# Designing a minibinder for UPF0251 protein BWY56_02372

The target is UPF0251 protein BWY56_02372, from Bacteria.

Target sequence: MPRKPCCKRVEALPEARYFKPRGIPLSQLEEVVLGFEELEALRLAHLEGLYQQEAAERMGVSRATFGRVLEAAHRKVSRALVEGWALRIEGGSFKVEAPEPLEA

Starting binder: HHHDDHLTELEKEIMEPARKEIAIRFAAYQKADAEAKKIAAKVAKVKKGKKRDEIEEELEKAEHRAGKLFWAWVELNMTYNWQPANPHQ

Folding the sequences together gives this model.
Amino acid sequence: MPRKPCCKRVEALPEARYFKPRGIPLSQLEEVVLGFEELEALRLAHLEGLYQQEAAERMGVSRATFGRVLEAAHRKVSRALVEGWALRIEGGSFKVEAPEPLEA
Amino acid sequence: HHHDDHLTELEKEIMEPARKEIAIRFAAYQKADAEAKKIAAKVAKVKKGKKRDEIEEELEKAEHRAGKLFWAWVELNMTYNWQPANPHQ
């Protein structure tokens, strides 16, 4: 079965969407592009600390899909940090869906 | 070009212990990630059922641990070696 690109739930978009290594001019940098759903996977897994099953439910995807998204995110961030590439947060297959306002 | 990202001598002094800690954290992440990948390979060989569920639980714990170590490395690395930027400048 082909993998279906579905709209993954992202709770909010970040204000800062571009990061670079210190000490290298912008004009000389290669770039890695991290999709918004990949950033969301990182946020749920690492900032909220959710296990992958629960994180997948938050994004409205299967655990297998979440795992693939997170693995891609890890690879891209690792490449940027190890090889000194800029990180651009852009694109992806997602929909923005804010959490329930009464969750406070 | 016009604005150089040079670090002061004080900043370099602060960053040197951080560079050592960043490397330690990366190695810890790599070890944990390798362990999680071994377990993932086991899951891939097992049919859906009780045995697979048990190994998947082990995998979930290993992935969670590796993720904590990954992010610990990312946080320190981005704090000391990285900055937000505006690509239009």
């Amino acid at each position: 079965m082909p993998r279906k690109p579905c709209c993954k739930r992202v709770e909010a978009l970040p204000e800062a969407r571009y990061f670079k290594p210190r000490g290298i001019p912008l004009s000389q940098l290669e770039e890695v592009v991290l999709g918004f759903e990949e950033l969301e996977a990182l946020r749920l897994a690492h900032l909220e600390g959710l296990y992958q099953q629960e994180a997948a439910e938050r994004m409205g995807v299967s655990r297998a899909t979440f795992g693939r998204v997170l693995e891609a995110a890890h690879r891209k961030v690792s490449r940027a940090l190890v090889e000194g590439w800029a990180l651009r947060i852009e694109g992806g297959s997602f929909k923005v869906e804010a959490p329930e306002p009464l969750e406070a | 070009h016009h604005h150089d990202d040079h670090l002061t001598e004080l900043e370099k002094e602060i960053m040197e212990p951080a560079r050592k800690e960043i490397a330690i954290r990366f190695a810890a992440y790599q070890k944990a990630d390798a362990e999680a990948k071994k377990i993932a390979a086991k899951v891939a060989k097992v049919k859906k059922g009780k045995k697979r569920d048990e190994i998947e639980e082990e995998l979930e714990k290993a992935e969670h641990r590796a993720g904590k170590l990954f992010w610990a490395w990312v946080e320190l690395n981005m704090t000391y070696n990285w900055q937000p930027a505006n690509p239009h400048q």

All structures and binding outcomes here are computed predictions, not laboratory measurements.

## The binder's strand and second helix

Step 1. Does Trp82Glu improve binding over the starting design?

Prediction: No, binding declines. In the binder's strand, Trp82 rests against target Phe19, Lys20, Pro21, Ala80 and Leu81. Glutamate loses Phe19, Ala80 and the backbone hydrogen bond to target Arg22. A charged group probably suits this largely nonpolar patch poorly.

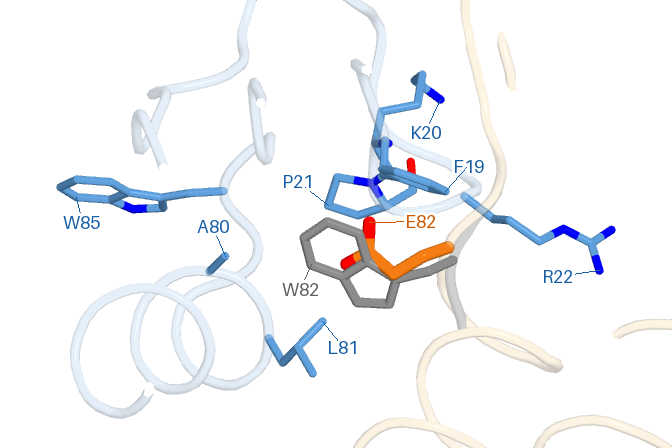
Trp82Glu near target Phe19, Pro21 and Leu81, with the old side chain gray, the new one orange and target residues blue. Each close-up shows one of several predicted models, with close polar atoms joined by dashes; only those that persist from model to model count as bonds in the text.

Step 2. Is binding enhanced by Glu60Arg + Phe70Lys + Pro87Leu?

Prediction: No, it is greatly diminished, with no reliable pose. Originally, binder Glu60 pairs with target Arg63, Phe70 lies against target His46, His74 and Val77, and Pro87 touches target Tyr18. Charge repulsion at 60 or a buried charge at 70 could be responsible.

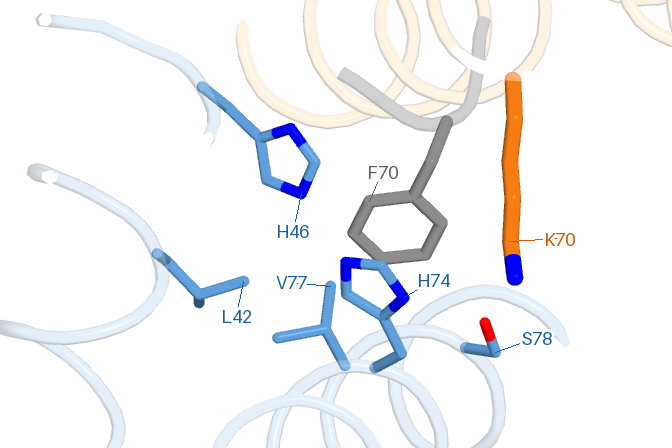
Phe70Lys beside target His46, His74 and Val77.

Step 3. Is the target bound less tightly after Lys37Tyr + His64Gln + Trp73Phe?

Prediction: Yes, far less tightly. Tyr37, in the binder's first helix, loses lysine's salt bridge to target Glu71, while Gln64 still meets target Tyr51. In the second helix, Trp73 spans target Ser78, Leu81 and Val82, but the smaller phenylalanine reaches only Leu81. Either loss may matter.

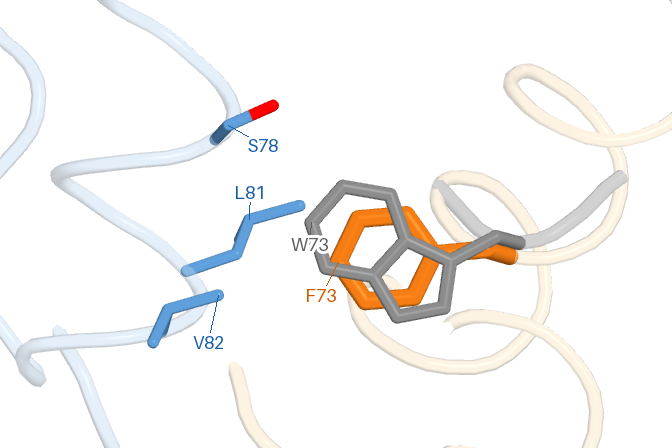
Trp73Phe beside target Ser78, Leu81 and Val82.

Step 4. Would Phe70Leu be a setback?

Prediction: Yes, binding worsens. Leucine keeps target His74 but loses His46 and Val77, and the backbone hydrogen bond from binder Gly67 to His46 disappears. This lone mutation suggests that the site needs the breadth of a ring as well as nonpolar character.

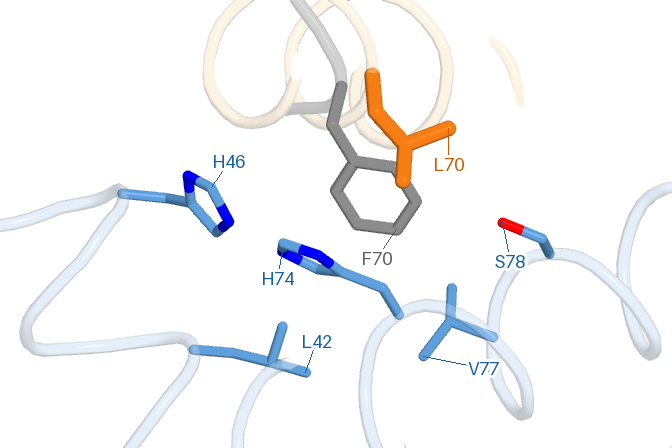
Phe70Leu near target His46, His74 and Val77.

Step 5. Is binding stronger or weaker with Glu63Ala + Trp73Phe + Met78Ile?

Prediction: Weaker. Binder position 63 only grazes target Gln52, before and after. Phe73 again gives up target Ser78 and Val82, and the shorter, branched Ile78 loses methionine's contact with target Phe19. Reduced nonpolar coverage is a plausible cause.

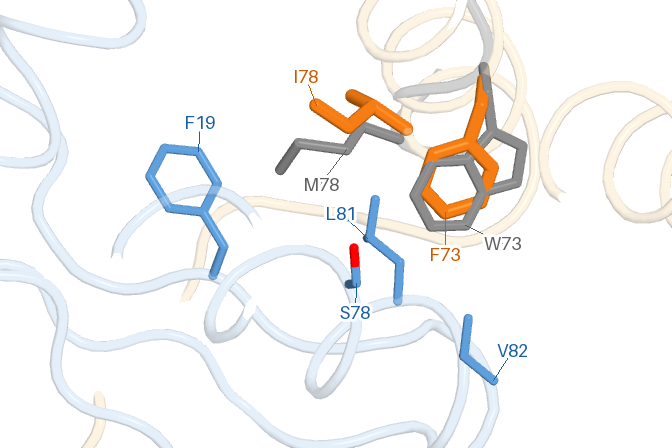
Trp73Phe + Met78Ile with target Phe19, Ser78, Leu81 and Val82.

Step 6. Does Glu11Asp + Trp82Phe + Gln83Arg improve on the working design?

Prediction: Yes, binding improves, and this variant becomes the working design. Binder position 11 has no lasting target contact either way. Phe82 keeps target Phe19, Lys20, Pro21 and Leu81, dropping Ala80 and the hydrogen bond to Arg22. Arg83 preserves the backbone pairing with Lys20, but loses glutamine's hydrogen bond to Arg22 and brings like charges together. The contacts do not explain the gain, and no single mutation can be credited.

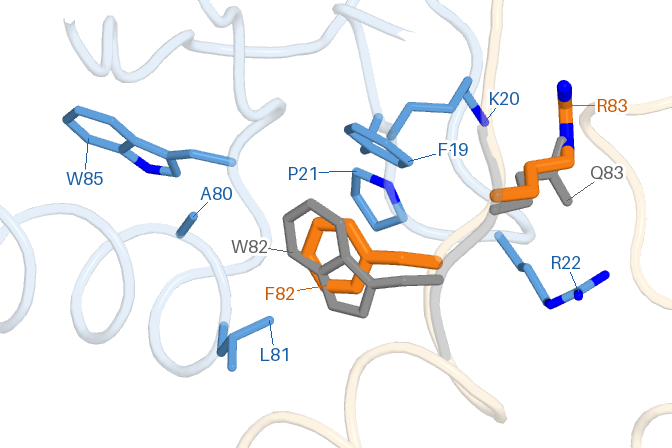
Trp82Phe + Gln83Arg beside target Phe19, Lys20, Pro21 and Arg22.

Step 7. Is binding enhanced by Asp5Tyr + Glu60Val + Trp73Asn?

Prediction: No, it is sharply diminished, and the binder's placement is uncertain. In the working design, binder Asp5 touches target Pro25 and Glu60 touches target Tyr51. Trp73 covers target Ser78, Leu81 and Val82, which a small polar asparagine is unlikely to manage, though the other mutations may contribute.

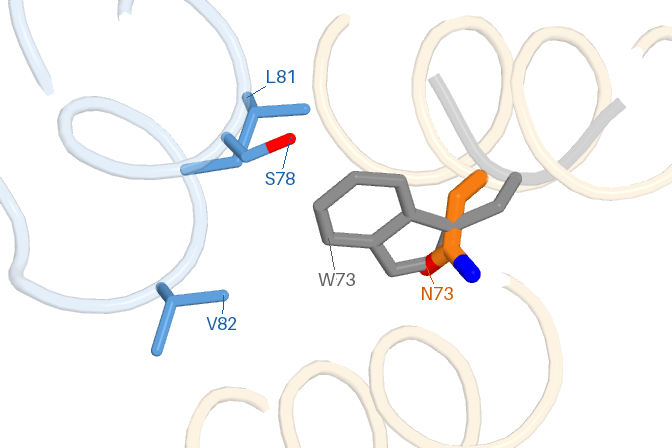
Trp73Asn near target Ser78, Leu81 and Val82.

## Polar edges and the strand pairing

Step 8. Is the target bound less tightly after Glu63Met?

Prediction: No, about equally tightly, so the working design stays. Both side chains merely brush target Gln52 from the binder's second helix, suggesting a tolerant edge position.

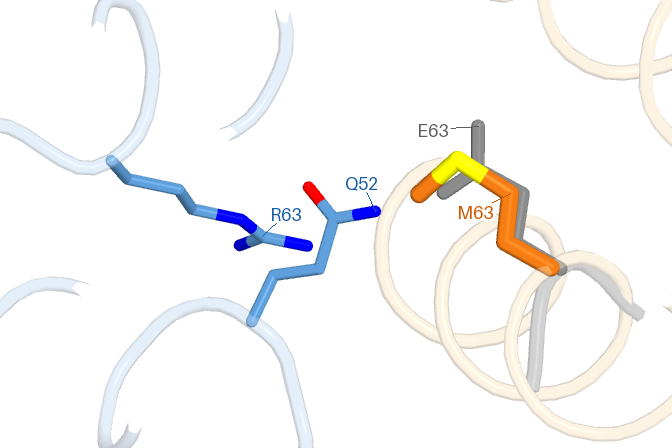
Glu63Met near target Gln52 and Arg63.

Step 9. Would Asp5Glu + Asn77Ala + Arg83Glu be a setback?

Prediction: No, more like standing still, and none is kept. Binder Glu5 loses target Pro25, while Ala77 touches target Leu81 as asparagine did. Glu83 retains the backbone pairing and forms salt bridges with target Lys20 and Arg22. Matching the charges brings no net gain in this combination, perhaps because water competes for them.

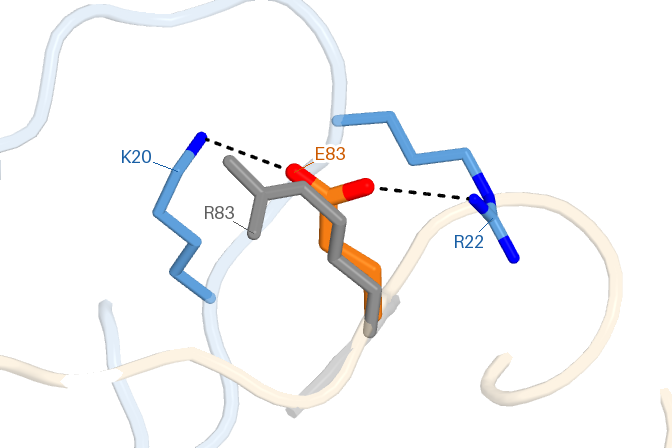
Arg83Glu beside target Lys20 and Arg22.

Step 10. Is binding stronger or weaker with Val74Met + Phe82Thr + Pro87Glu?

Prediction: Weaker. Binder Met74 keeps valine's contacts with target Val77 and Leu81. Thr82 gains a backbone hydrogen bond to target Arg22 but loses Phe19, Lys20 and Leu81, probably being too small to cover them. Glu87 trades proline's packing against target Tyr18 and Arg88 for a salt bridge to Arg88, close to the negative target Glu90.

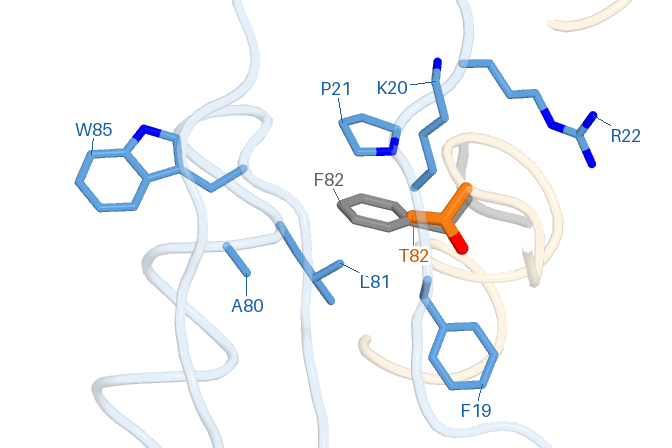
Phe82Thr near target Phe19, Pro21, Arg22 and Leu81.

Step 11. Does Asn81Tyr improve on the working design?

Prediction: No, binding is on a par, and the mutation is not kept. This residue ends the binder's second helix and bonds to target Arg22 through its backbone, as tyrosine also does. Binder Asp11 gains a salt bridge to Arg22, while Met78 loses target Leu81.

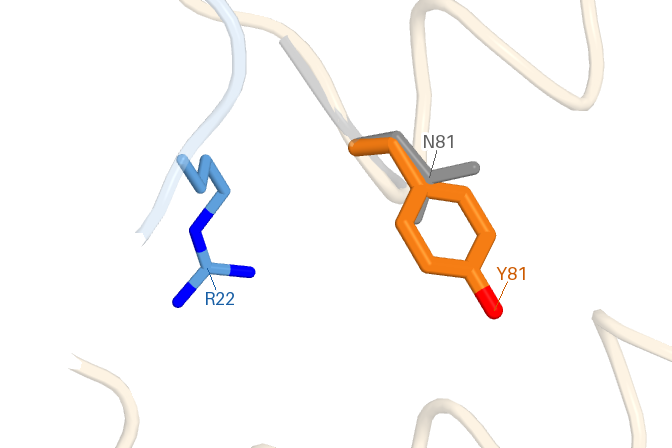
Asn81Tyr beside target Arg22.

## The helix face and its junction with the strand

Step 12. Is binding enhanced by Val74Pro + Glu75Asn + Tyr80Asn?

Prediction: No, it is greatly diminished, without a dependable pose. Beforehand, binder Val74 sits against target Val77 and Leu81, Glu75 skims target Leu47, and Tyr80 makes a backbone hydrogen bond to target Arg22. Proline cannot donate a helical hydrogen bond, so it may distort the binding helix.

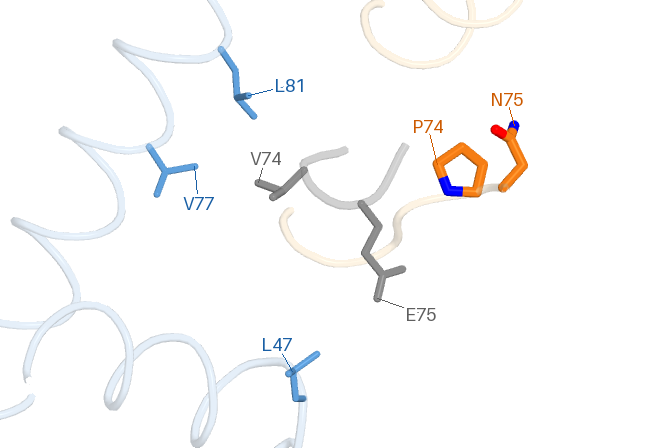
Val74Pro + Glu75Asn laid onto the earlier design's pose, near target Leu47, Val77 and Leu81.

Step 13. Is the target bound less tightly after Phe70Gln + Asn81Lys + Phe82Leu?

Prediction: Yes, far less tightly, and no trustworthy pose emerges. The binder gives up the ring at 70, against target His74 and Val77, and the ring at 82, against target Phe19 and Pro21. Lys81 also adds positive charge near target Arg22. Losing the rings is a likely cause, although not isolated here.

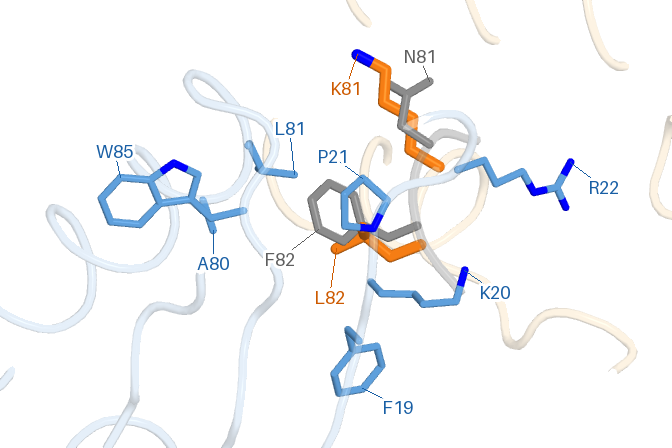
Phe82Leu + Asn81Lys near target Phe19, Pro21 and Arg22.

Step 14. Would Gly67Leu + Val74Leu + Pro84Tyr be a setback?

Prediction: Yes, binding worsens severely, leaving the pose unresolved. Binder Gly67 comes close enough to target His46 for a backbone hydrogen bond, so leucine may not fit. Enlarging Val74, against target Val77 and Leu81, and Pro84, against target Phe19, could add crowding.

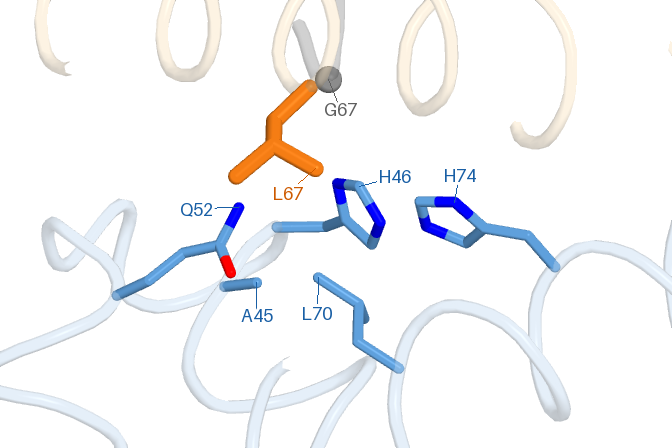
Gly67Leu near target Ala45, His46 and His74.

Step 15. Is binding stronger or weaker with Ile22Val + Phe82Trp + Arg83Gln?

Prediction: Much weaker. Binder position 22, in the first helix, has no persistent target contact either way. The other mutations restore the starting strand: Trp82 regains target Ala80, while Gln83 keeps its backbone bond to target Lys20 but stops packing against it. Binder Val74 loses target Val77, and Met78 loses target Leu81. These modest shifts hardly explain so large a drop.

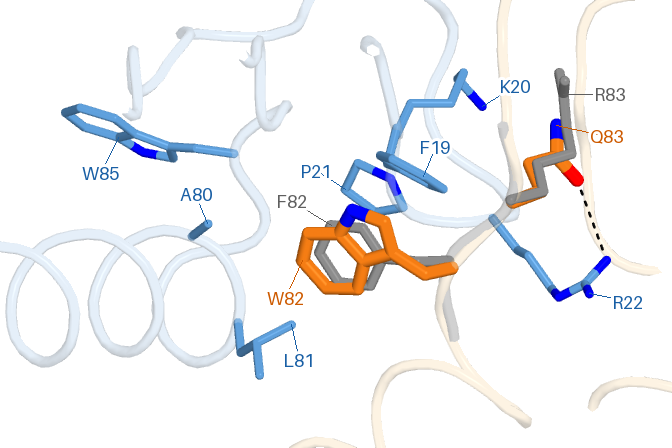
Phe82Trp + Arg83Gln beside target Phe19, Lys20, Arg22 and Ala80.

## The binder's N-terminus and the region around target Arg22

Step 16. Does Leu7Asp improve on the working design?

Prediction: No, binding is on a par, so leucine stays. This binder loop residue exchanges packing against target Arg22 and Gly23 for a salt bridge to target Lys20, and binder Phe82 gains a backbone hydrogen bond to Arg22. The gains and losses seem to balance.

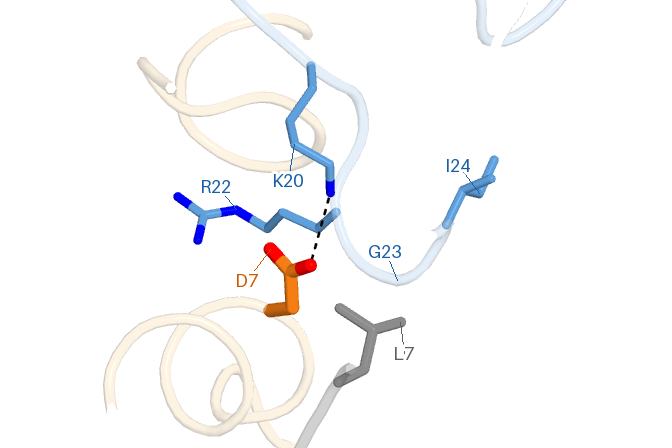
Leu7Asp near target Lys20, Arg22 and Gly23, with the old binder laid onto the new pose.

Step 17. Is binding enhanced by Asn81Leu?

Prediction: Yes, it is enhanced, and the mutation joins the working design. The backbone bond to target Arg22 persists, and binder Asp11 gains a salt bridge to it, while Val74 loses target Val77 and Met78 loses target Leu81. Tyrosine produced the same bridge without a predicted gain, so the contacts leave this unexplained. Leucine's preference for helices might help steady the junction.

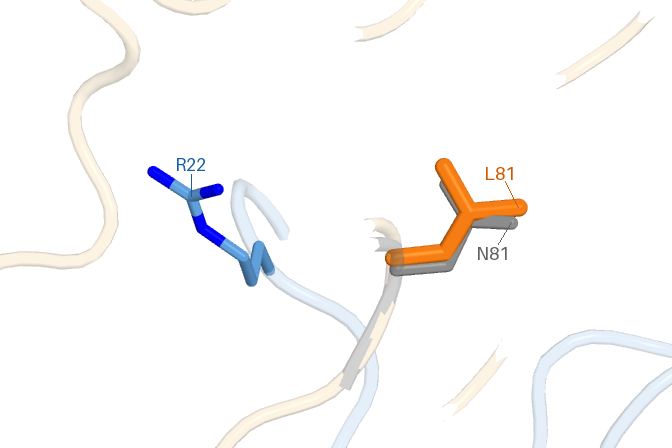
Asn81Leu beside target Arg22.

Step 18. Is the target bound less tightly after His2Asn?

Prediction: No, about equally tightly, and histidine stays. Neither residue makes sustained contact from the binder's tip, and binder Asp5 losing target Ile24 appears to matter little.

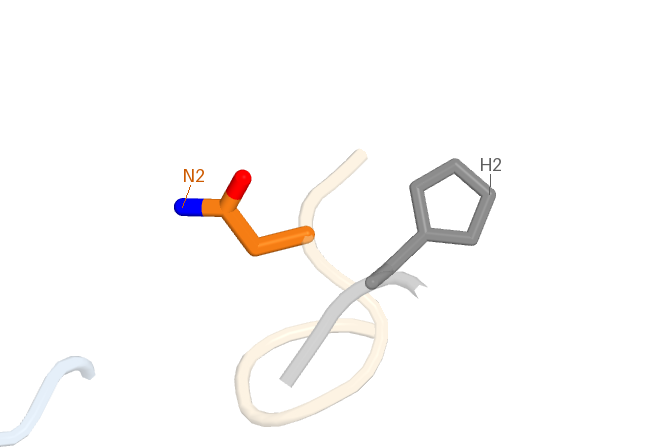
His2Asn with the old binder laid onto the new pose and no target residue close enough to draw.

Step 19. Would Leu7Val + Leu81Ala + Phe82Trp be a setback?

Prediction: Yes, binding worsens greatly. Binder Val7 keeps target Gly23 but loses Arg22, and Ala81 retains the backbone bond to Arg22. Trp82 adds target Ala80, Trp85 and Ala86, while binder His64 loses its hydrogen bond to target Gly49 and Pro87 loses target Arg88. The larger ring may shift the fit, but its effect is not isolated.

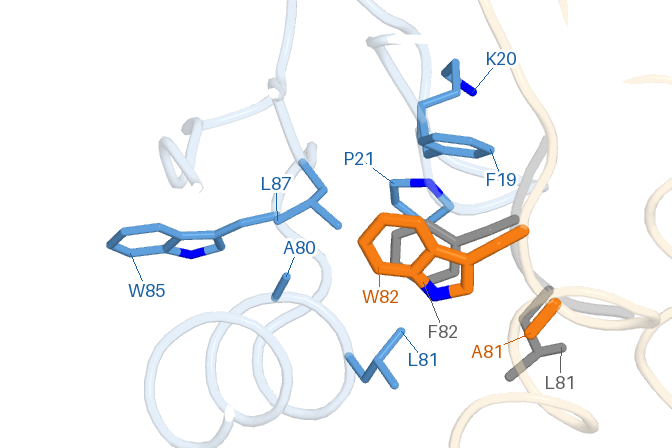
Phe82Trp + Leu81Ala near target Phe19, Ala80, Leu81 and Trp85.

## What this target wants from a binder

The best design comes from step 17 and carries Glu11Asp + Asn81Leu + Trp82Phe + Gln83Arg. Its modelled interface is confident, and it is predicted to bind far better than the starting design.

Final binder: HHHDDHLTELDKEIMEPARKEIAIRFAAYQKADAEAKKIAAKVAKVKKGKKRDEIEEELEKAEHRAGKLFWAWVELNMTYLFRPANPHQ

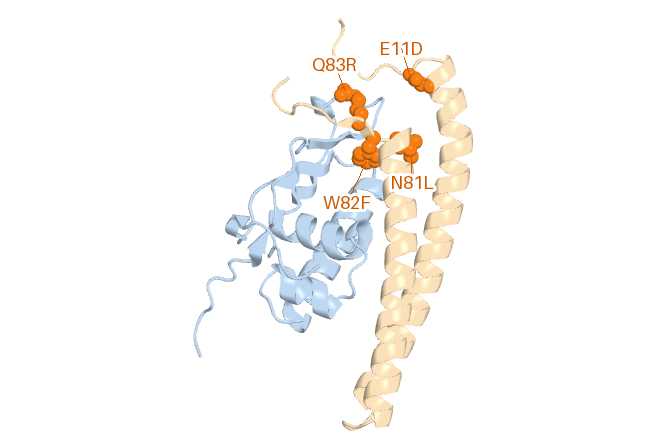
The final complex, with the target pale blue, the binder pale orange and side chains that differ from the start as orange spheres.

The predictions favor a helix with broad aromatic side chains: Phe70 against target His46, His74 and Val77, Trp71 against Leu42 and His46, and Trp73 across Ser78, Leu81 and Val82. They also favor keeping the small binder Gly67 and nonpolar Val74 and Met78, although the evidence for these, as for Trp73, comes from combined mutations. Trp71 was never varied.

Beyond that helix, backbone hydrogen bonds from binder positions 81, 83 and 85 hold target Arg22, Lys20 and Tyr18. Leucine is preferred at binder position 81, and the best designs place phenylalanine at 82, over target Phe19 and Pro21. Binder positions 2, 7 and 63 tolerate the single mutations tried.

The predictions argue against shrinking the helix's aromatic residues, putting small or charged side chains at 82, crowding Gly67 or placing proline mid-helix. Extra salt bridges at the edges do not reliably improve predicted binding.